# Substitutions in a nanobody designed against a Burkholderiales bacteriophage protein

The target was a bacteriophage protein from Burkholderiales, possibly a single domain of it.

Target sequence: MANHIEYAGVEDVYEIAALYAVALARGHVFNDANKRTALVTTLTYLQIHGVDIPRSDQLEEIMVDVAEGTLDAVSLAEILYTLAPA

Starting nanobody sequence: EVQLVESGGGLVQPGGSLRLSCAASGFTFSSHNMYWVRQAPGKGLEWVATITKDGSLKYYVDSVKGRFTISRDNAKKSLYLQMNSLRAEDTAVYYCARLDKSRPYGSYLDEDNLYRGQGTLVTVSS

Predicted complex (target, then binder):
């Protein structure tokens, strides 16, 4: 009954995706495999919830900034939303 | 109320340059990430560039990377897009944009979550 609210509708998926991206990307400093894993996992999570964001060079740059700690999760969620195709 | 006013568009030949400006009012400009988006004739909105609130991080769609530069002046509450080496494919109405965080995000970018101005037309043509 209440447990399905924890994964509330589409409006929360970008925030959850950003939290996963930060957690995975920052787990190992200077590891390109961790950045790619974080990107793939983030895009897969969004895809499971109906959001298809294509891979791109700018997403790879964004994940570098997440991993280095210069881009926070709140800004990442916003940016992922702006990339969502119509 | 949030207002965004774009200017600087026009007709230019391929290879030319334009500088777009956006005047912001009605909100604390320095507290928001800002975006340029564009809409080509008969097409949907396309994200072009992002700049974070303090100007420290900038991102571009692959098709404009190396040619366009986003910048901001928080003291003047202004956003800019320097467009160099323009191509016919860059022809579009360009909008200065800020997200509307008062509403839940939808499945995709839509106007209900976006503050934007009237836009400024850029035409790149021989």
């Amino acid at each position: 009954m209440a447990n399905h609210i924890e994964y509330a509708g589409v409006e929360d998926v970008y925030e959850i995706a950003a939290l996963y991206a930060v957690a995975l990307a920052r787990g190992h400093v200077f590891n390109d495999a961790n950045k790619r894993t974080a990107l793939v996992t983030t895009l897969t999570y969004l895809q499971i919830h109906g959001v298809d964001i294509p891979r791109s060079d700018q997403l790879e740059e964004i994940m570098v900034d997440v991993a280095e700690g210069t881009l926070d999760a709140v800004s990442l969620a916003e940016i992922l939303y702006t990339l969502a195709p119509a | 109320e949030v207002q965004l006013v774009e200017s600087g568009g026009g007709l230019v030949q391929p290879g030319g340059s334009l500088r777009l400006s956006c005047a912001a009012s009605g909100f604390t400009f320095s507290s928001h990430n800002m975006y340029w988006v564009r809409q080509a004739p008969g097409k949907g909105l396309e994200w072009v560039a992002t700049i974070t609130k303090d100007g420290s991080l900038k991102y571009y769609v692959d098709s404009v990377k190396g040619r366009f530069t986003i910048s901001r002046d928080n003291a003047k509450k202004s956003l800019y897009l320097q467009m160099n080496s323009l191509r016919a494919e860059d022809t579009a109405v360009y909008y200065c944009a800020r997200l509307d965080k008062s509403r839940p995000y939808g499945s995709y970018l839509d106007e209900d979550n976006l503050y934007r101005g009237q836009g400024t037309l850029v035409t790149v043509s021989s």

All structures and outcomes below were computed rather than measured, and experiments might give different results.

## Trial 1: Y59F

Y59F, in CDR2 (residues are numbered sequentially along each chain), ranked about the same as the starting design, which remained the template, the best design so far. Tyr59 had packed against target Ile62, Asp65, Leu71 and Ile79 and hydrogen-bonded to Asp65. Phe59, lacking the hydroxyl, lost that bond and lay against target Gln58, Ile62 and Ile79. The salt bridge from binder Lys65 to target Glu61 also disappeared, so neither polar link appeared essential.

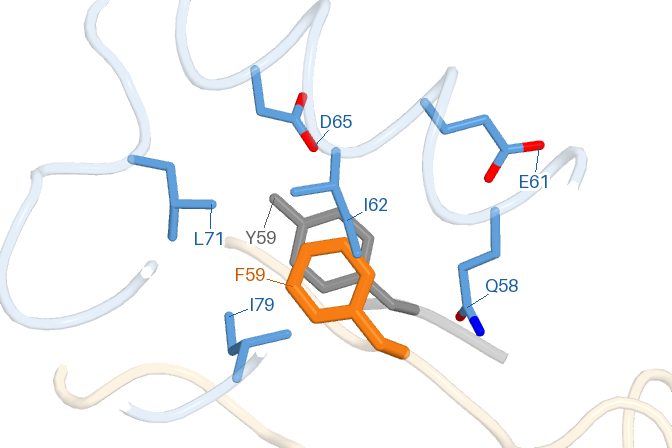
Y59F beside target Ile62, Asp65, Leu71 and Ile79, with the old side chain in gray, the new one in orange and target residues in blue. In every panel, a dashed line is a polar contact in that particular model; the description keeps to bonds found in a majority of the models.

## Trial 2: S107I

The CDR3 substitution S107I left the ranking essentially unchanged and was not kept. Both residues hydrogen-bonded to target Tyr14 through the backbone, which needs no particular side chain. Ile107 added packing against target Val51, while binder Tyr108 lost contact with target Ala84.

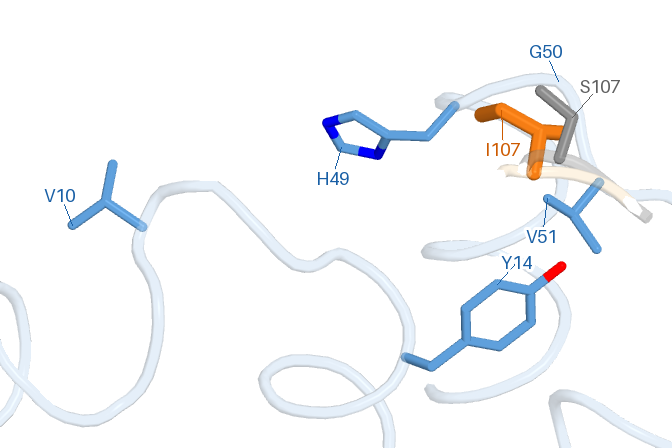
S107I with target Val10, Tyr14, His49, Gly50 and Val51.

## Trial 3: Y105R and L109V

With Y105R and L109V together in CDR3, the design ranked better and became the template. Arg105 kept the tyrosine's packing against target Tyr14 and Tyr81 and also engaged target Asp12 through packing, a backbone hydrogen bond and a salt bridge. Leu109 had touched target Tyr81 and Thr82, whereas the shorter Val109 reached only Tyr81. Binder Ser107 gained a hydrogen bond to the backbone of target His49, and binder Tyr108 lost its bond to target Tyr81. Charge pairing was a plausible source of the gain, but neither substitution was tested alone.

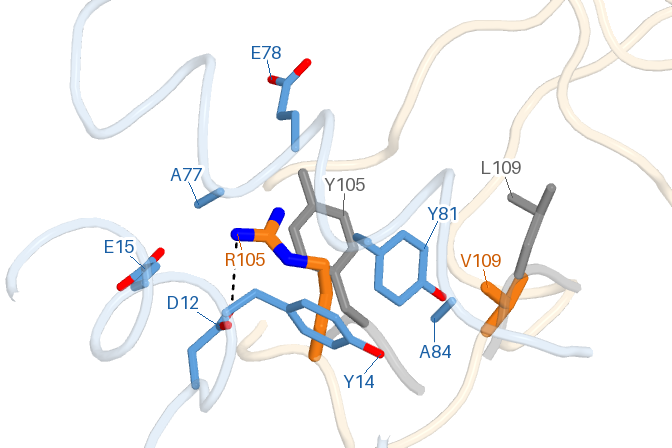
Y105R and L109V with target Asp12, Tyr14, Glu15 and Tyr81.

## Trial 4: N33I

N33I, in CDR1, ranked better and was carried forward. Asn33 had hydrogen-bonded to target Ser75 and Glu78. Ile33 instead packed against both and reached Ile79 on the same helix. Nonpolar contact may have suited this site better than hydrogen bonds, which must compete with water. The gain came despite the loss of bonds from binder Ser107 and Asp110 to target His49 and Tyr81, respectively.

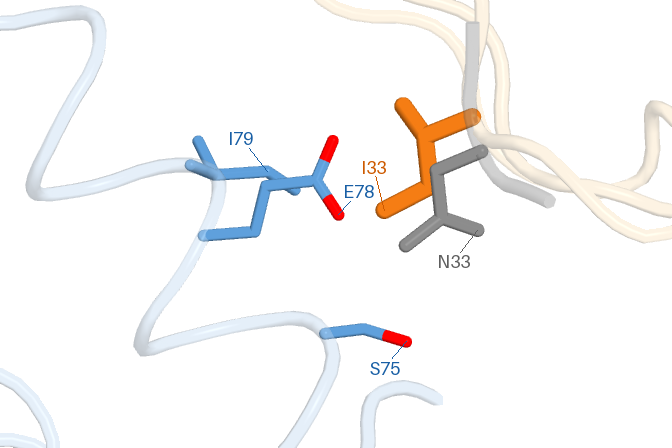
N33I beside target Ser75, Glu78 and Ile79.

## Trial 5: Y108W

The CDR3 variant Y108W ranked worse, and the template stayed as it was. In that template, Tyr108 hydrogen-bonded to the backbone of target Gly50, again bonded to target Tyr81 through its own backbone, and rested against target Ala84 and Pro85. Trp108 instead packed against target Tyr81 and Thr82 and bonded to the backbone of Thr82 and Ala84. Contacts of binder Trp47, Tyr59 and Asp62 changed too, suggesting that the larger ring shifted how the whole nanobody sat.

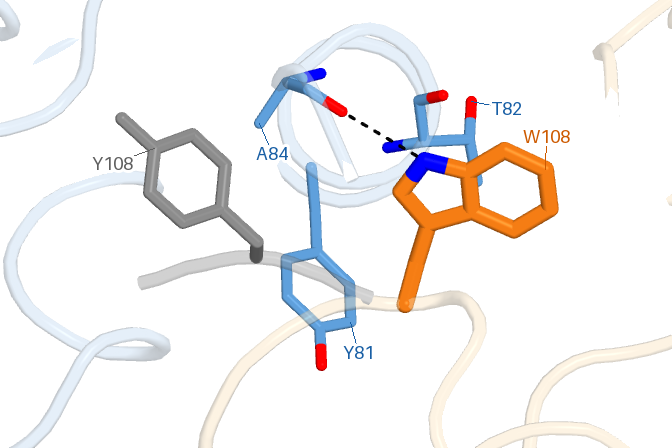
Y108W with target Tyr81, Thr82 and Ala84, the old binder superimposed on the new pose.

## Trial 6: T50R

T50R, in CDR2, ranked far worse and was dropped. Thr50 had lain against target Ile79, but the variant could not be placed reliably on the target, so its contacts were unknown. A long, charged side chain probably fitted poorly where a small one had met a hydrophobic surface.

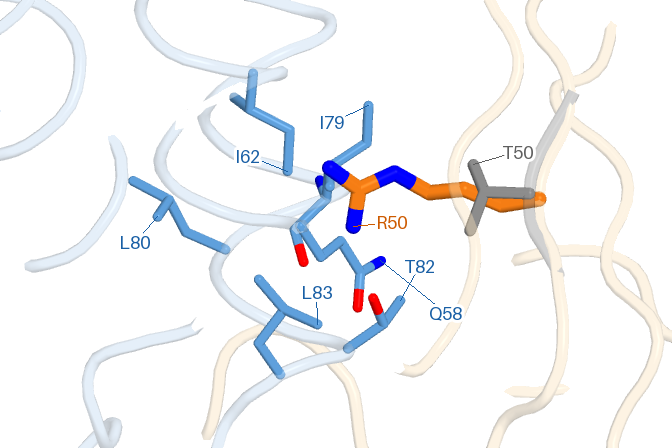
T50R superimposed on the template's pose, near target Ile62, Ile79, Thr82 and Leu83.

## Trial 7: Y35H and R105N

Combining Y35H in CDR1 with R105N in CDR3 gave a design that ranked far worse and was not kept. Tyr35 had hydrogen-bonded to target Glu78 and packed against Thr82, while Arg105 only grazed target Tyr81 in this template's model. No dependable binding arrangement emerged for the variant. Histidine may have been too short to replace the tyrosine, but its effect could not be separated from removal of the arginine's charge.

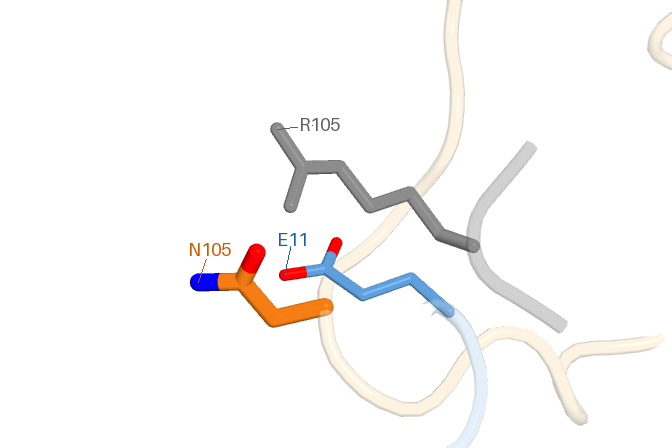
R105N near target Glu11, with the variant superimposed on the template's pose.

## Trial 8: T52N

The CDR2 substitution T52N ranked far worse and was discarded. Thr52 had made only marginal contact with target Leu71, and Asn52 had no consistent partner on the target. Elsewhere, binder Tyr35 gained packing against target Glu78. These contacts did not explain so large a decline.

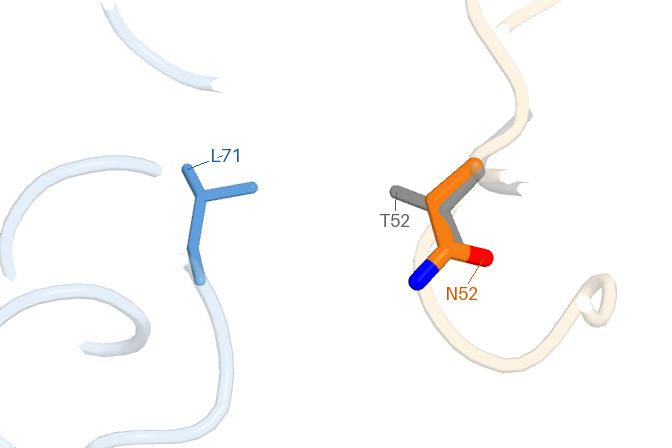
T52N beside target Leu71.

## Trial 9: I33T

With I33T in CDR1, the design ranked far worse, so Ile33 was retained. The isoleucine had packed against target Ser75, Glu78 and Ile79, whereas the variant's position on the target was uncertain. Threonine branches similarly but offers less nonpolar surface. That was probably only part of the cause, since the polar Asn33 had supported a defined interface in earlier designs.

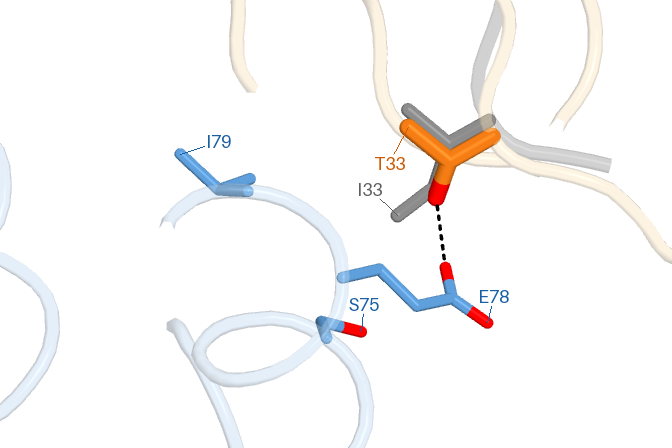
I33T with target Ser75, Glu78 and Ile79.

## Trial 10: I33P

I33P, at the same CDR1 position, ranked far worse and was set aside. The template had placed Ile33 against target Ser75, Glu78 and Ile79, but the proline variant yielded no trustworthy complex. Proline restricts the backbone and lacks an amide hydrogen, so it may have distorted the loop as well as shortening its reach.

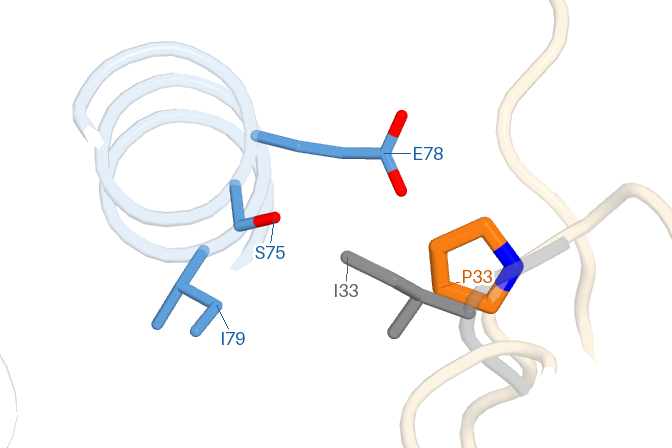
I33P with target Ser75, Glu78 and Ile79.

## Trial 11: L57K and Y108L

The pairing of L57K in CDR2 and Y108L in CDR3 ranked far worse, leaving the template unchanged. Leu57 had packed against target Asp65, Thr70 and Leu71, and Tyr108 had engaged target Gly50, Tyr81, Ala84 and Pro85. The variant could not be positioned with confidence, even though the nearby Asp65 might have seemed a natural partner for lysine. Either substitution, or both, could have been responsible.

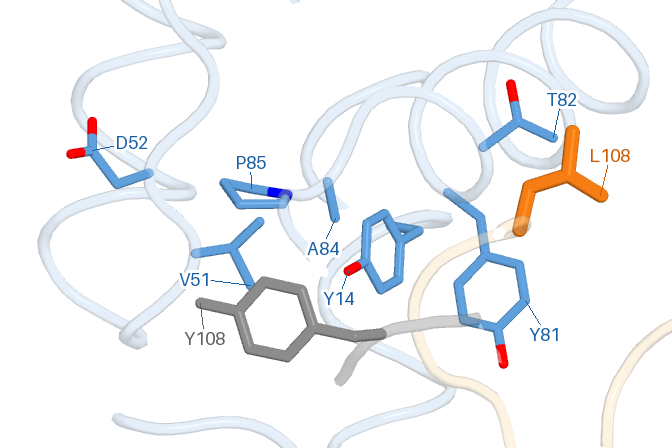
Y108L superimposed on the template's pose, near target Tyr14, Val51, Tyr81, Ala84 and Pro85.

## Trial 12: Y108T

Y108T, in CDR3, ranked better and gave the new template. Thr108 preserved the backbone hydrogen bond to target Tyr81 and touched target Ala86, giving up the tyrosine's contacts with Gly50, Ala84 and Pro85. Binder Arg105 gained packing against target Asp12 and Tyr14, as did binder Tyr35 against target Glu78. The smaller side chain may have let the rest of CDR3 settle closer, consistent with the poorer result for tryptophan.

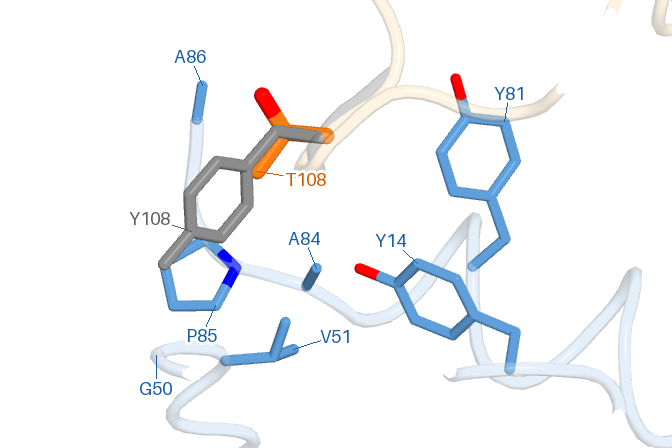
Y108T with target Gly50, Tyr81, Ala84, Pro85 and Ala86.

## Trial 13: N113S

Near the end of CDR3, N113S ranked worse and was not adopted. Asn113 had both hydrogen-bonded to and packed against target Tyr81. Ser113 kept only the packing, perhaps because it was too short to make the bond. Binder Thr108 also lost its backbone bond to Tyr81, and binder Arg105 lost packing against target Tyr14 and Ala77.

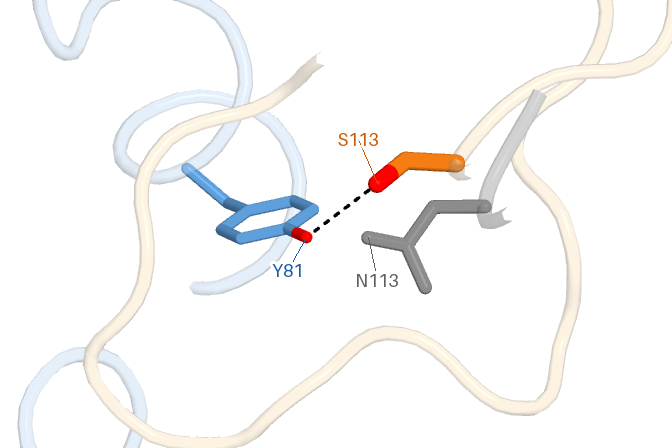
N113S beside target Tyr81.

## Trial 14: R105G and G106D

The adjacent CDR3 substitutions R105G and G106D ranked worse, and neither was kept. Arg105 had packed against target Asp12, Tyr14, Ala77 and Tyr81 and formed salt bridges with Asp12 and Glu15. Gly105 merely brushed target Val10, while Asp106, like the glycine before it, only skimmed target Tyr14 and Tyr81. Loss of the arginine's contacts was a likely cause, although negative charge added near an acidic patch could also have contributed.

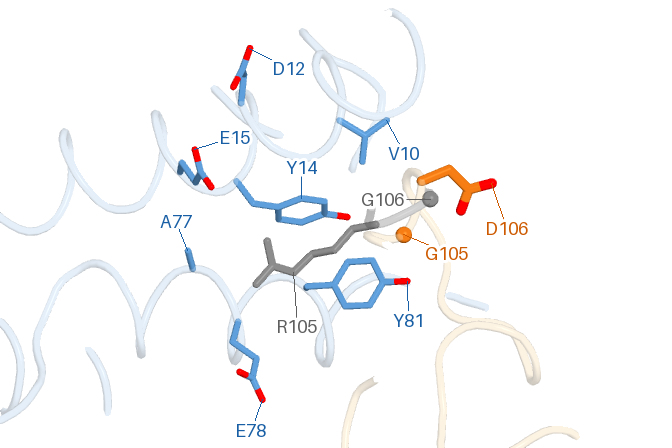
R105G and G106D with target Val10, Asp12, Tyr14, Glu15 and Tyr81.

## Trial 15: S107V

S107V, in CDR3, ranked roughly level with the template, which was retained. Val107 kept the serine's backbone hydrogen bond to target Tyr14 and added contact with target Val51, while binder Thr108 lost touch with target Ala86. As with isoleucine, new packing here may have been offset by a loss at the next residue.

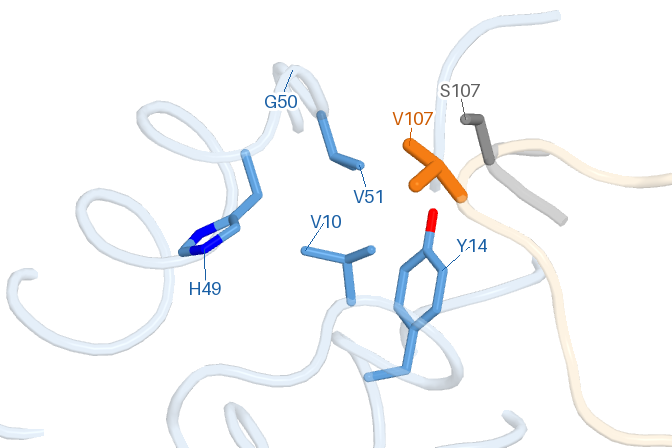
S107V with target Val10, Tyr14, His49, Gly50 and Val51.

## Trial 16: N113W

The design carrying N113W in CDR3 ranked far worse and was dropped. Trp113 still lay against target Tyr81 but lacked the asparagine's hydrogen bond. Binder Arg105 also lost its salt bridge to target Asp12 and its packing against Asp12 and Tyr14, suggesting that the bulky ring disturbed other parts of the loop.

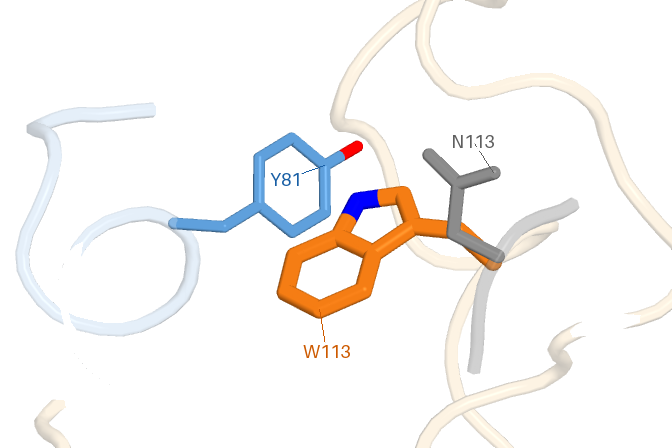
N113W beside target Tyr81.

## Trial 17: N113V

At the same position, N113V ranked worse, so Asn113 stayed. Valine is close to asparagine in size and kept the packing against target Tyr81, but its side chain cannot hydrogen-bond. The backbone bonds from binder Ser107 to target Tyr14 and from binder Thr108 to Tyr81 also disappeared. Together with the serine and tryptophan results, this suggested that the Asn113 hydrogen bond helped hold CDR3 in place.

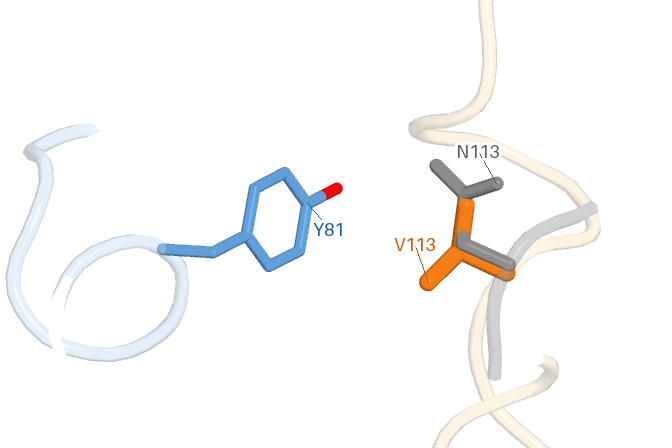
N113V beside target Tyr81.

## Trial 18: I33R

The CDR1 substitution I33R ranked far worse and was not carried forward. Ile33 had rested against target Ser75, Glu78 and Ile79, but no reliable placement was found for the variant. Although arginine could in principle pair with Glu78, the site appeared to favor a compact nonpolar side chain over a long, charged one.

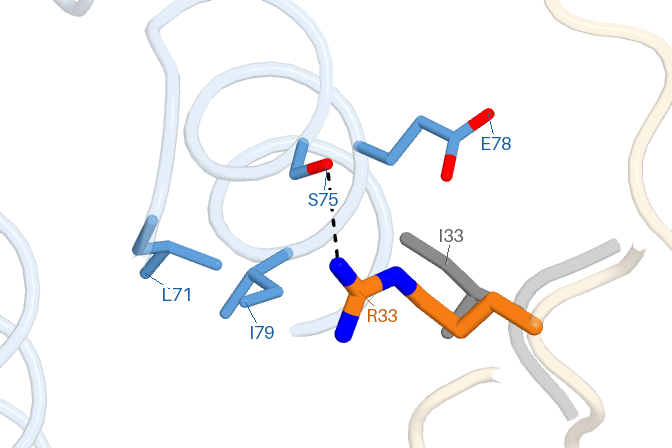
I33R with target Leu71, Ser75, Glu78 and Ile79.

## Trial 19: Y35F and T108A

Together, Y35F in CDR1 and T108A in CDR3 ranked far worse, and the template stood. Phe35 kept contact with target Thr82 but lost the tyrosine's hydrogen bond and packing with target Glu78. Ala108 lost the threonine's backbone bond to target Tyr81 and contact with Ala86, and only lightly touched target Tyr14, Tyr81 and Pro85. Both sites gave up interactions, so the decline could not be assigned to either.

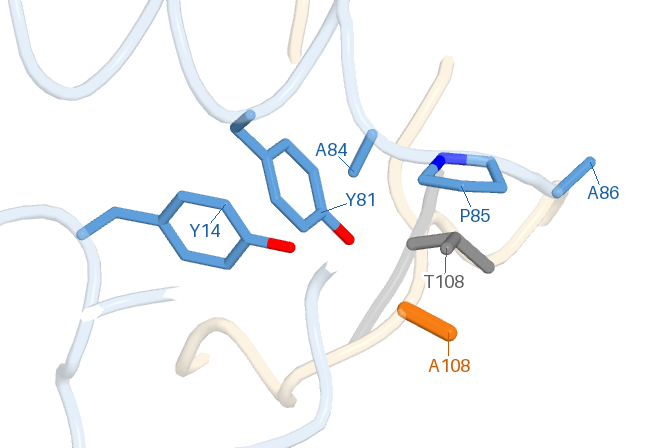
T108A with target Tyr14, Tyr81, Ala84, Pro85 and Ala86.

## The final design

The best design overall came from trial 12 and carried N33I, Y105R, Y108T and L109V. It ranked far better than the starting nanobody, and its interface was predicted with moderate confidence.

Final nanobody sequence: EVQLVESGGGLVQPGGSLRLSCAASGFTFSSHIMYWVRQAPGKGLEWVATITKDGSLKYYVDSVKGRFTISRDNAKKSLYLQMNSLRAEDTAVYYCARLDKSRPRGSTVDEDNLYRGQGTLVTVSS

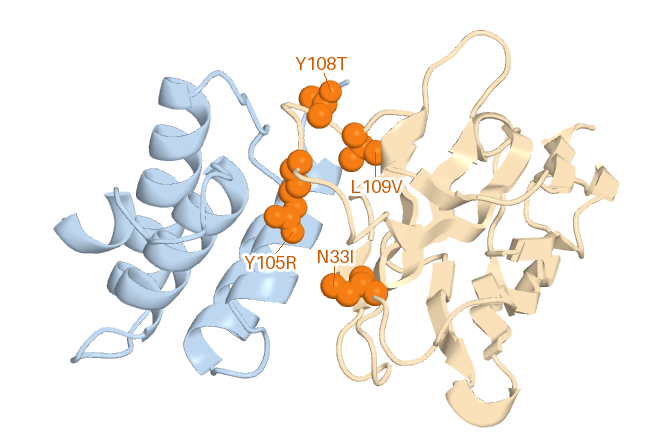
The final complex, with the target in pale blue, the binder in pale orange and side chains that differ from the start as orange spheres.

## What the predictions favored

The modelled interface centered on the target helix running through Ser75, Glu78, Ile79, Tyr81 and Thr82. Against it, the predictions favored the nonpolar Ile33 over every alternative tried, the small Thr50 over arginine, and Asn113 as a hydrogen-bond partner for target Tyr81. Binder Tyr35 bonded to target Glu78 and seemed worth preserving, although it was only replaced alongside other substitutions. Binder Leu57 and Tyr59 covered the neighboring surface around target Asp65 and Leu71, where phenylalanine served about equally well at position 59.

In CDR3, the favored designs set the positively charged Arg105 near target Asp12 and Glu15, though its contribution was never isolated. Binder position 108 did better with a compact threonine than with tyrosine or tryptophan. Position 107 bonded through its backbone and accepted serine, valine or isoleucine.

The predictions argued against arginine at binder positions 33 and 50, threonine or proline at 33, tryptophan at 108, and replacements at 113 that gave up the hydrogen bond to target Tyr81. They also disfavored asparagine in place of Thr52, a caution that a binder residue with little target contact may still not be free to change.